Interviewer: The starting design is this nanobody: DVQLVESGGGLVQPGGSLRLSCAASGRTSSTDSMGWFRQAPGKEREFIGAINLDGGSKYYALSEYGRFTISRDNSKNTLYLQMNSLRPEDTAVYYCAASSASFPTRPDELDYWGQGTLVTVSS

Its target is a thioesterase domain-containing protein from Brevundimonas: MTTAFSHPLRVRWAEVDAQGVVFNPNYFLYADVAATEFLRALGVVQTSTPDLLESYVVDARASFRAPARFDDLLDIGVRVDRIGRSSYALRIDVMRDGAVLVEVWLTYVRAVDGASIPLSETFRLALAATTSAGESSEDGKP

The two are predicted to dock like this:
Amino acid sequence: MTTAFSHPLRVRWAEVDAQGVVFNPNYFLYADVAATEFLRALGVVQTSTPDLLESYVVDARASFRAPARFDDLLDIGVRVDRIGRSSYALRIDVMRDGAVLVEVWLTYVRAVDGASIPLSETFRLALAATTSAGESSEDGKP
Amino acid sequence: DVQLVESGGGLVQPGGSLRLSCAASGRTSSTDSMGWFRQAPGKEREFIGAINLDGGSKYYALSEYGRFTISRDNSKNTLYLQMNSLRPEDTAVYYCAASSASFPTRPDELDYWGQGTLVTVSS
């Protein structure tokens, strides 16, 4: 069965700027925290998982739609956006009360000694299991 | 042994809301997750969603995402299921369950079950 994943995060004092809103770079920290918890839920965080230790972020984007503020309780949703041969992309939505505040896209590549290598079958299957039949994560394609 | 007691079931109109509670007691330190399942008449037990007790991560069956929200009260060992926009097809016995697995989704991954609470959605 396809599942939706989210990780809760309360905005802390140190994360807000002088304007009283979360300083924009901290949304990437939030995305990284939630992505790590997502991978933990898939059983891939442990030190024995080569794909995790060999994957590097090669692209990161964010779209800032509305600010989070001190003491907001956020739900940070994570889903697999794309699985390639040597790469995968996560879509991370920073939400408050069901409304998306910030959208984050992270793209990872598995690489050893500067050369990309394929994702392991085990890791690929773990990612694919979250996108099972009947859901439309690719529905933006013509 | 972990004991789970559901409450809050009842009759509700379509479009309404209901909040279920699950009180956990006993050796709760041996469990890493708690979750909600439901069983409609003639159907198999169906996963709704769960929470990892250590970090608070939640995951839901995609079909229920957005309508149902899981939360917990740390001081009381109580798990909640907030159900909004209820439909007649949500009529079922709702079960609380707990597991030593971190992110169970199948009934055979759950170690402990409550007795269930009936939710009926009809006019």
């Amino acid at each position: 069965m396809t599942t939706a994943f989210s990780h809760p995060l309360r905005v802390r004092w140190a994360e807000v700027d002088a304007q009283g809103v979360v300083f924009n770079p901290n949304y990437f920290l939030y995305a990284d925290v939630a992505a790590t918890e997502f991978l933990r839920a898939l059983g891939v965080v442990q030190t024995s998982t080569p794909d995790l230790l060999e994957s590097y972020v090669v692209d990161a984007r964010a779209s800032f739609r509305a600010p989070a503020r001190f003491d907001d309780l956020l739900d940070i949703g994570v889903r697999v956006d794309r699985i390639g041969r040597s790469s995968y992309a996560l879509r991370i939505d920073v939400m408050r009360d069901g409304a998306v505040l910030v959208e984050v896209w992270l793209t990872y590549v598995r690489a050893v000694d500067g050369a990309s290598i394929p994702l392991s079958e085990t890791f690929r299957l773990a990612l694919a299991a979250t996108t099972s039949a009947g859901e439309s994560s690719e529905d933006g394609k013509p | 042994d972990v004991q789970l007691v559901e409450s809050g079931g009842g009759l509700v109109q379509p479009g309404g809301s209901l909040r279920l509670s699950c009180a956990a007691s006993g050796r709760t330190s041996s469990t890493d997750s708690m979750g909600w399942f439901r069983q409609a008449p003639g159907k198999e037990r169906e996963f709704i969603g769960a929470i990892n007790l250590d970090g608070g991560s939640k995951y839901y069956a995609l079909s229920e995402y957005g309508r149902f929200t899981i939360s917990r009260d740390n001081s009381k060992n109580t798990l909640y299921l907030q159900m909004n926009s209820l439909r007649p097809e949500d009529t079922a016995v709702y079960y609380c369950a707990a597991s030593s697995a971190s992110f169970p989704t199948r009934p055979d991954e759950l170690d402990y079950w409550g007795q269930g609470t009936l939710v009926t959605v009809s006019s």

How do they sit together?

Designer: The nanobody has no dependable placement. Every structure and outcome here is computed, not measured. Numbering runs sequentially along each chain, without an antibody scheme.

Interviewer: Take G56S in CDR2 and S100R in CDR3, where no contacts can be assigned. Does this candidate outperform the start?

Designer: No, it is predicted to underperform. It also lacks a clear pose, so contacts cannot explain why. The start remains the parent, our best design so far.

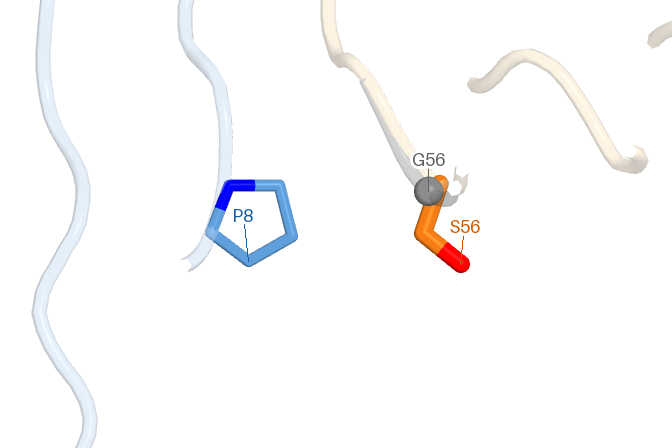
G56S near target Pro8, with the old side chain gray, the new orange and target residues blue. The close-ups each come from a single predicted structure, whose polar contacts are dashed; the text follows the consensus of the predictions, so the two can differ.

Interviewer: Are Y59M in CDR2 and S102M in CDR3, on that unplaced parent, deleterious to binding?

Designer: No, they are predicted to be advantageous, and both carry forward. A pose emerges, with Met59 against target Thr3 and Met102 against target Arg40. Flexible, nonpolar methionines may mould to these surfaces, though neither earns separate credit.

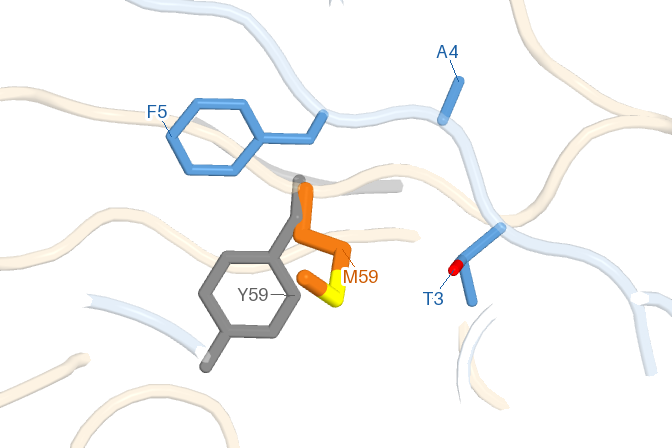
Y59M with target Thr3, Ala4 and Phe5.

Interviewer: In CDR2, Ser57 rests on target Phe5 and hydrogen-bonds to target His7, while Met59 meets target Thr3. Are S57N and M59D a help, a hindrance or neither?

Designer: A large predicted hindrance. The pose becomes uncertain, perhaps because aspartate puts charge where methionine packs, though asparagine may contribute.

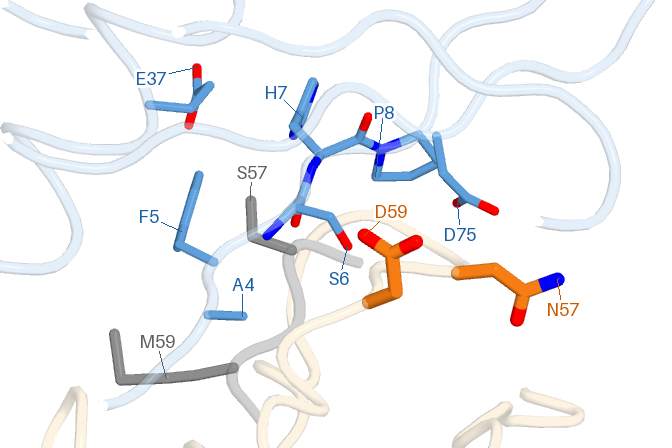
S57N and M59D overlaid on the parent's pose, with target Phe5 and His7.

Interviewer: Does S57L alone, replacing that hydrogen-bonding serine, outperform the parent?

Designer: No, it falls far short in the prediction, with no reliable placement. Leucine's side chain cannot hydrogen-bond and may crowd the site.

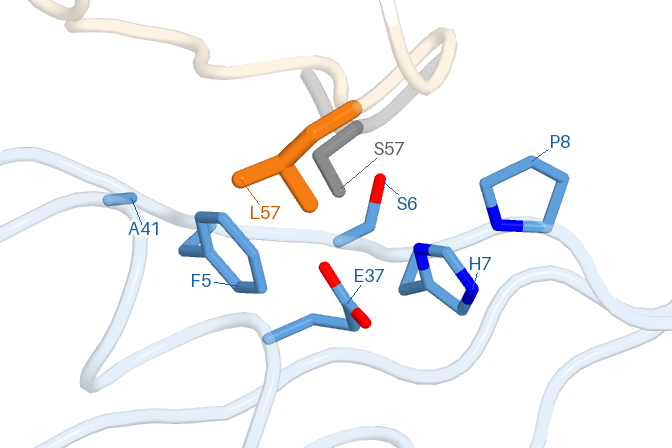
S57L overlaid on the parent's pose, with target Phe5 and His7.

Interviewer: S57Y changes the same serine, and K58T changes its neighbour, whose backbone hydrogen-bonds to that of target Ser6. Are they deleterious?

Designer: Yes, severely, as modelled. No convincing pose remains. Tyrosine's bulk is a plausible cause, but threonine's effect cannot be separated.

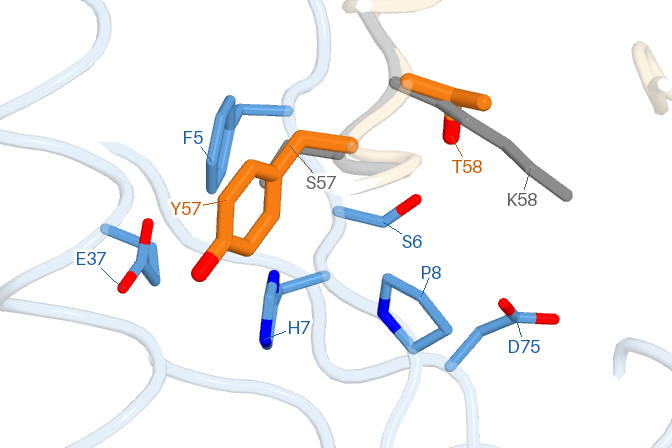
S57Y and K58T overlaid on the parent's pose, with target Phe5, Ser6 and His7.

Interviewer: What is your verdict on K58Q alone, opposite target Ser6?

Designer: Neither help nor hindrance in the prediction, so lysine stays. Glutamine preserves the backbone bond, suggesting the positive charge is dispensable.

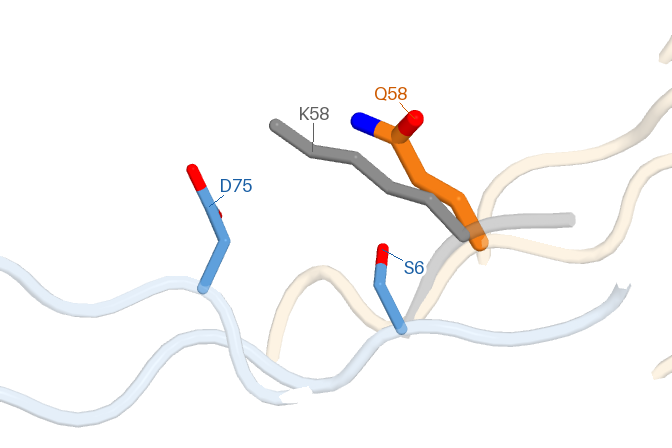
K58Q with target Ser6 and Asp75.

Interviewer: S57F replaces the serine touching target Phe5 and His7. Does it beat the parent?

Designer: No, predicted binding is far worse, and the pose is unresolved. Despite the aromatic neighbours, there is probably too little room for a ring, which also lacks serine's hydroxyl.

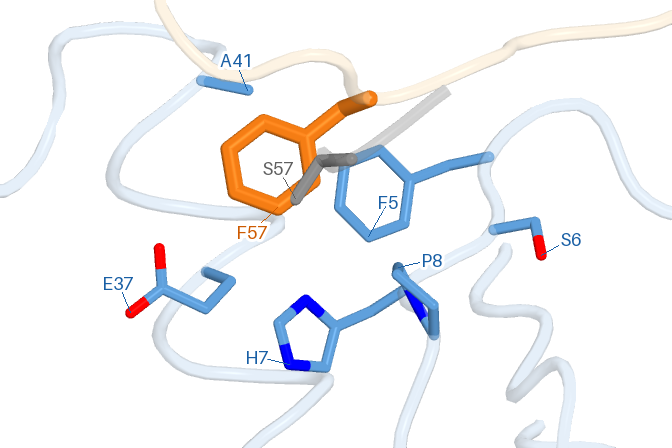
S57F with target Phe5 and His7.

Interviewer: Gly55 in CDR2 only grazes target His7 and Pro8. Is G55S harmful?

Designer: No, it is a predicted advantage and joins the parent. Ser55 brushes those residues and target Glu37. Such light contact explains little; serine might restrain the loop.

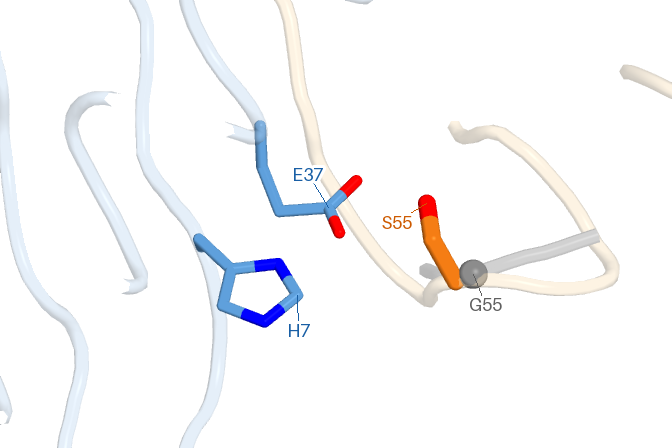
G55S with target His7 and Glu37.

Interviewer: Now S57N, at the serine bonded to target His7, comes with F103E in CDR3, where phenylalanine lies against target Phe5 and Ala41. Help, hindrance or neither?

Designer: A predicted hindrance. Asn57 keeps the hydrogen bond and packs against target Phe5 and His7. Glu103 retains target Ala41 but loses Phe5, which binder Met59 picks up. A carboxylate probably suits this nonpolar patch poorly, although either mutation could be responsible.

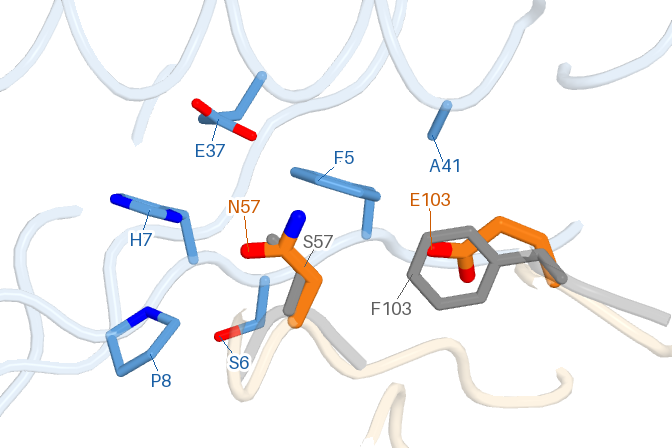
S57N and F103E with target Phe5, His7 and Ala41.

Interviewer: D54S in CDR2 and L110A in CDR3 change residues without lasting target contact. Does this candidate outperform the parent?

Designer: Yes, it is predicted to, and both mutations are kept. Neither new residue engages the target steadily, so contacts leave the gain unexplained.

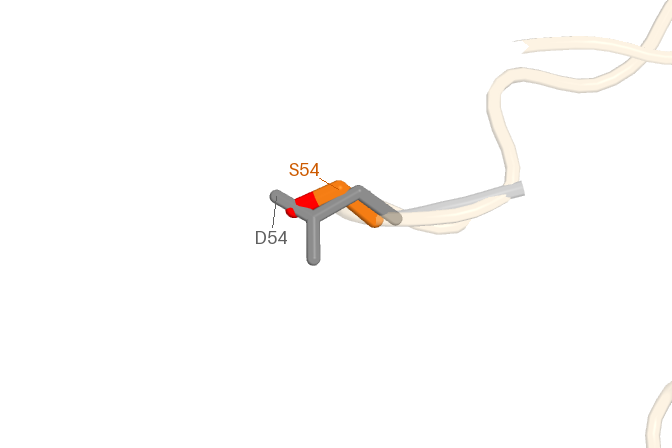
D54S, with no target residue close enough to draw.

Interviewer: Lys58 pairs with target Ser6, and Met59 leans on target Thr3. Are K58I and M59W deleterious?

Designer: Yes, strongly, by prediction. The backbone bond survives, but Trp59 only skims target Thr3 and Ala4. Its rigid ring may fit less well than methionine, though isoleucine could also cost something.

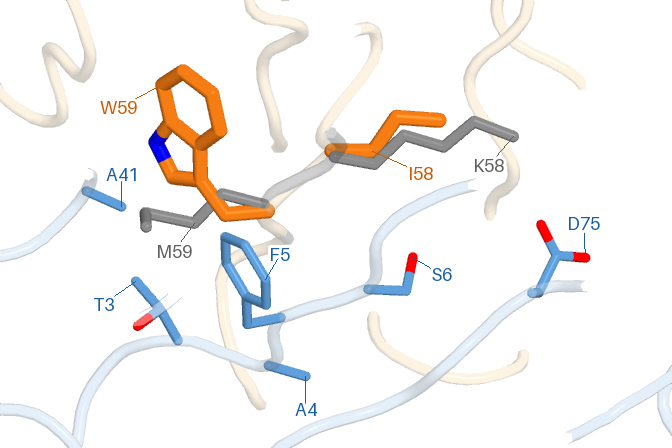
K58I and M59W with target Thr3, Ala4 and Ser6.

Interviewer: Your verdict on S57K, at the serine beside target Phe5 and His7, plus T105N, at a CDR3 threonine touching target Met1?

Designer: A major predicted hindrance, leaving no settled pose. Long, charged lysine probably fits serine's niche badly; the share due to T105N is unknown.

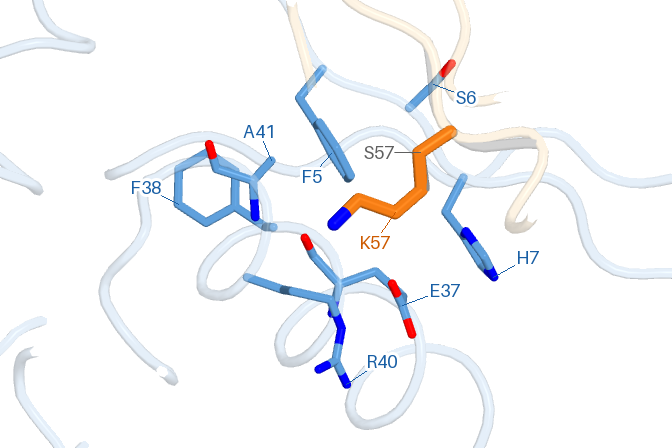
S57K overlaid on the parent's pose, with target Phe5, His7 and Glu37.

Interviewer: Lys58 bonds to target Ser6, while Met102 now contacts target Arg40 and Ala41. Does K58S with M102D outperform the parent?

Designer: No, it is expected to underperform. Ser58 holds the backbone bond, but Asp102 scarcely reaches target Arg40 and Gln46. No salt bridge appears, and lost methionine packing may explain the decline.

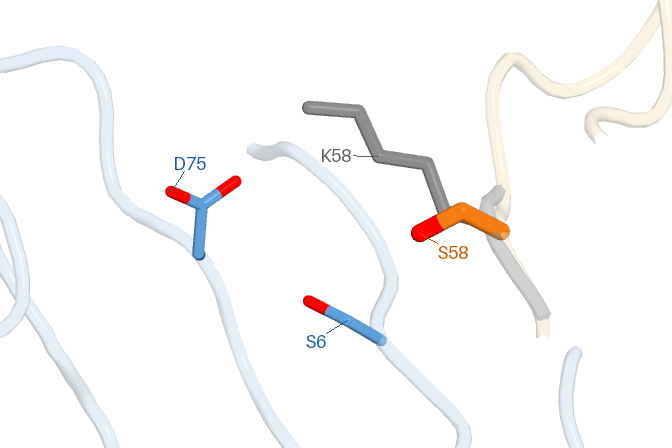
K58S with target Ser6 and Asp75.

Interviewer: Is S57L with T105W damaging, where serine meets target Phe5 and His7 and threonine meets target Met1?

Designer: Yes, predicted binding suffers greatly, and placement is uncertain. S57L does that alone, so we learn little about tryptophan except that it offers no rescue.

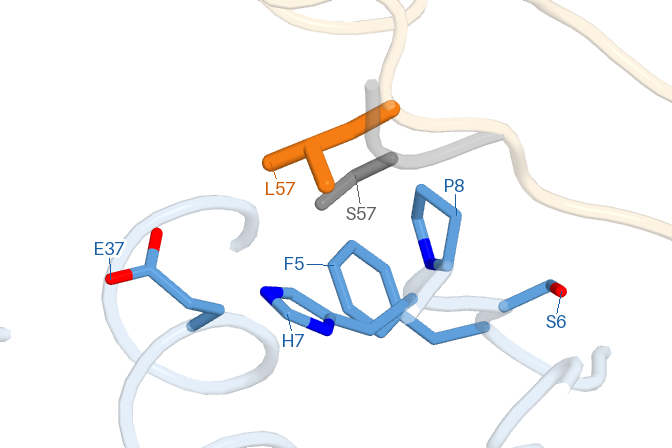
S57L with target Phe5, His7 and Pro8.

Interviewer: Consider L53W and G56S in CDR2, with S100R and F103I in CDR3. Leu53 and Ser100 lack stable contacts, Gly56 grazes target Pro8, and Phe103 rests on target Phe5 and Ala41. Help, hindrance or neither?

Designer: A predicted help, making this the parent. Ser56 packs against target Pro8, while Ile103 both packs against target Ala41 and forms a backbone hydrogen bond with it. Trp53 and Arg100 make no steady contact. Binder Phe47 gains target Thr3 and Met59 gains target Phe5, while Met102 loses target Arg40.

The smaller isoleucine may let the backbone approach, but no mutation is isolated. G56S and S100R fare worse on the starting design, so context may matter.

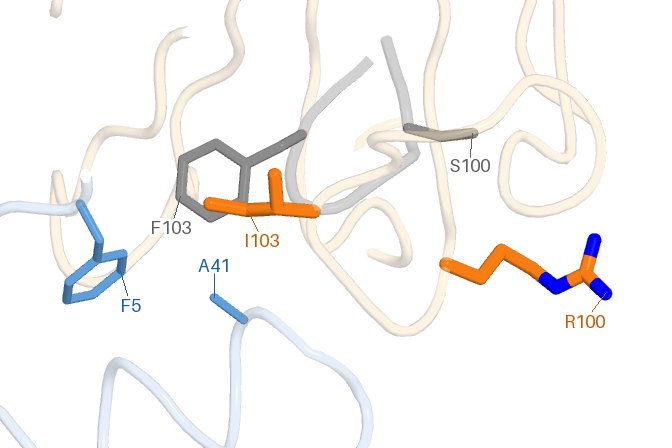
F103I and S100R with target Phe5 and Ala41.

Interviewer: S56G and M59Y restore starting residues where serine touches target Pro8 and methionine spans target Thr3 and Phe5. Are they deleterious?

Designer: Yes, the predicted loss is large, and the pose is no longer dependable. Glycine may loosen the loop, and tyrosine, like tryptophan, may be too bulky at 59.

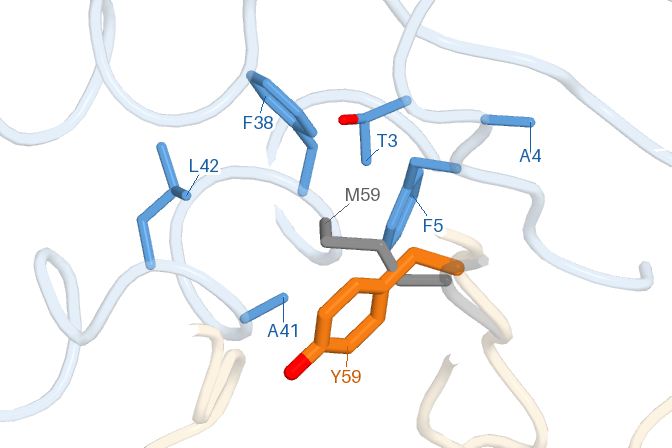
M59Y with target Thr3, Ala4 and Phe5.

Interviewer: Does S56Y with K58E, at the residues meeting target Pro8 and Ser6, outperform the parent?

Designer: No, they are predicted to perform alike, so the parent stays. Tyr56 still contacts target Pro8 and Glu58 keeps the backbone bond, suggesting both positions have some latitude.

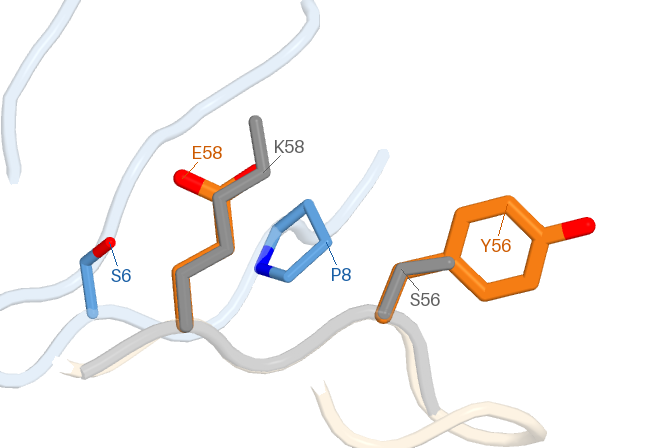
K58E and S56Y with target Ser6 and Pro8.

Interviewer: Which design comes out best overall?

Designer: The one carrying L53W, D54S, G55S, G56S, Y59M, S100R, S102M, F103I and L110A: DVQLVESGGGLVQPGGSLRLSCAASGRTSSTDSMGWFRQAPGKEREFIGAINWSSSSKMYALSEYGRFTISRDNSKNTLYLQMNSLRPEDTAVYYCAASRAMIPTRPDEADYWGQGTLVTVSS

Its predicted binding is far better than the start's, with moderate confidence in the interface.

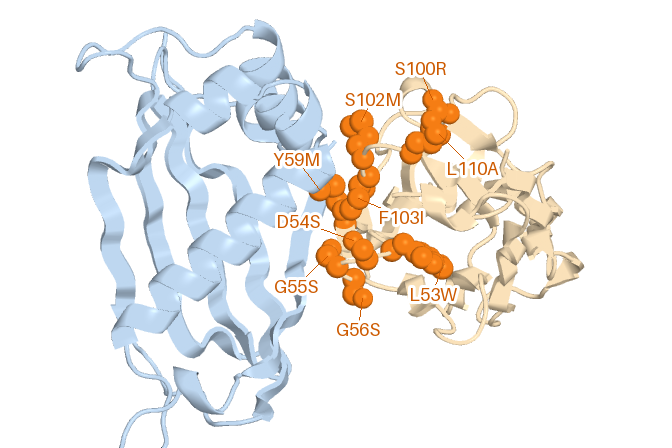
The final complex, with the target pale blue, the binder pale orange and side chains that differ from the start as orange spheres.

Interviewer: What does this target want from a binder?

Designer: The predictions favor backbone pairing along its N-terminal stretch: binder Lys58 and framework Tyr60 and Leu62 bond to target Ser6, Ala4 and Thr2, respectively. Framework Phe47 and Ala61 cover target Met1, and Ser56 meets target Pro8. Position 58 keeps its bond with varied side chains.

They also favor small, hydrogen-bonding serine at 57, flexible methionine at 59, and nonpolar CDR3 residues against the target's helix, with Met102 on target Leu42 and Ile103 on target Ala41. They argue most clearly against large side chains at 57. On the weaker evidence of combined mutations, they also disfavor aromatic rings at 59 and acidic residues at 59, 102 or 103.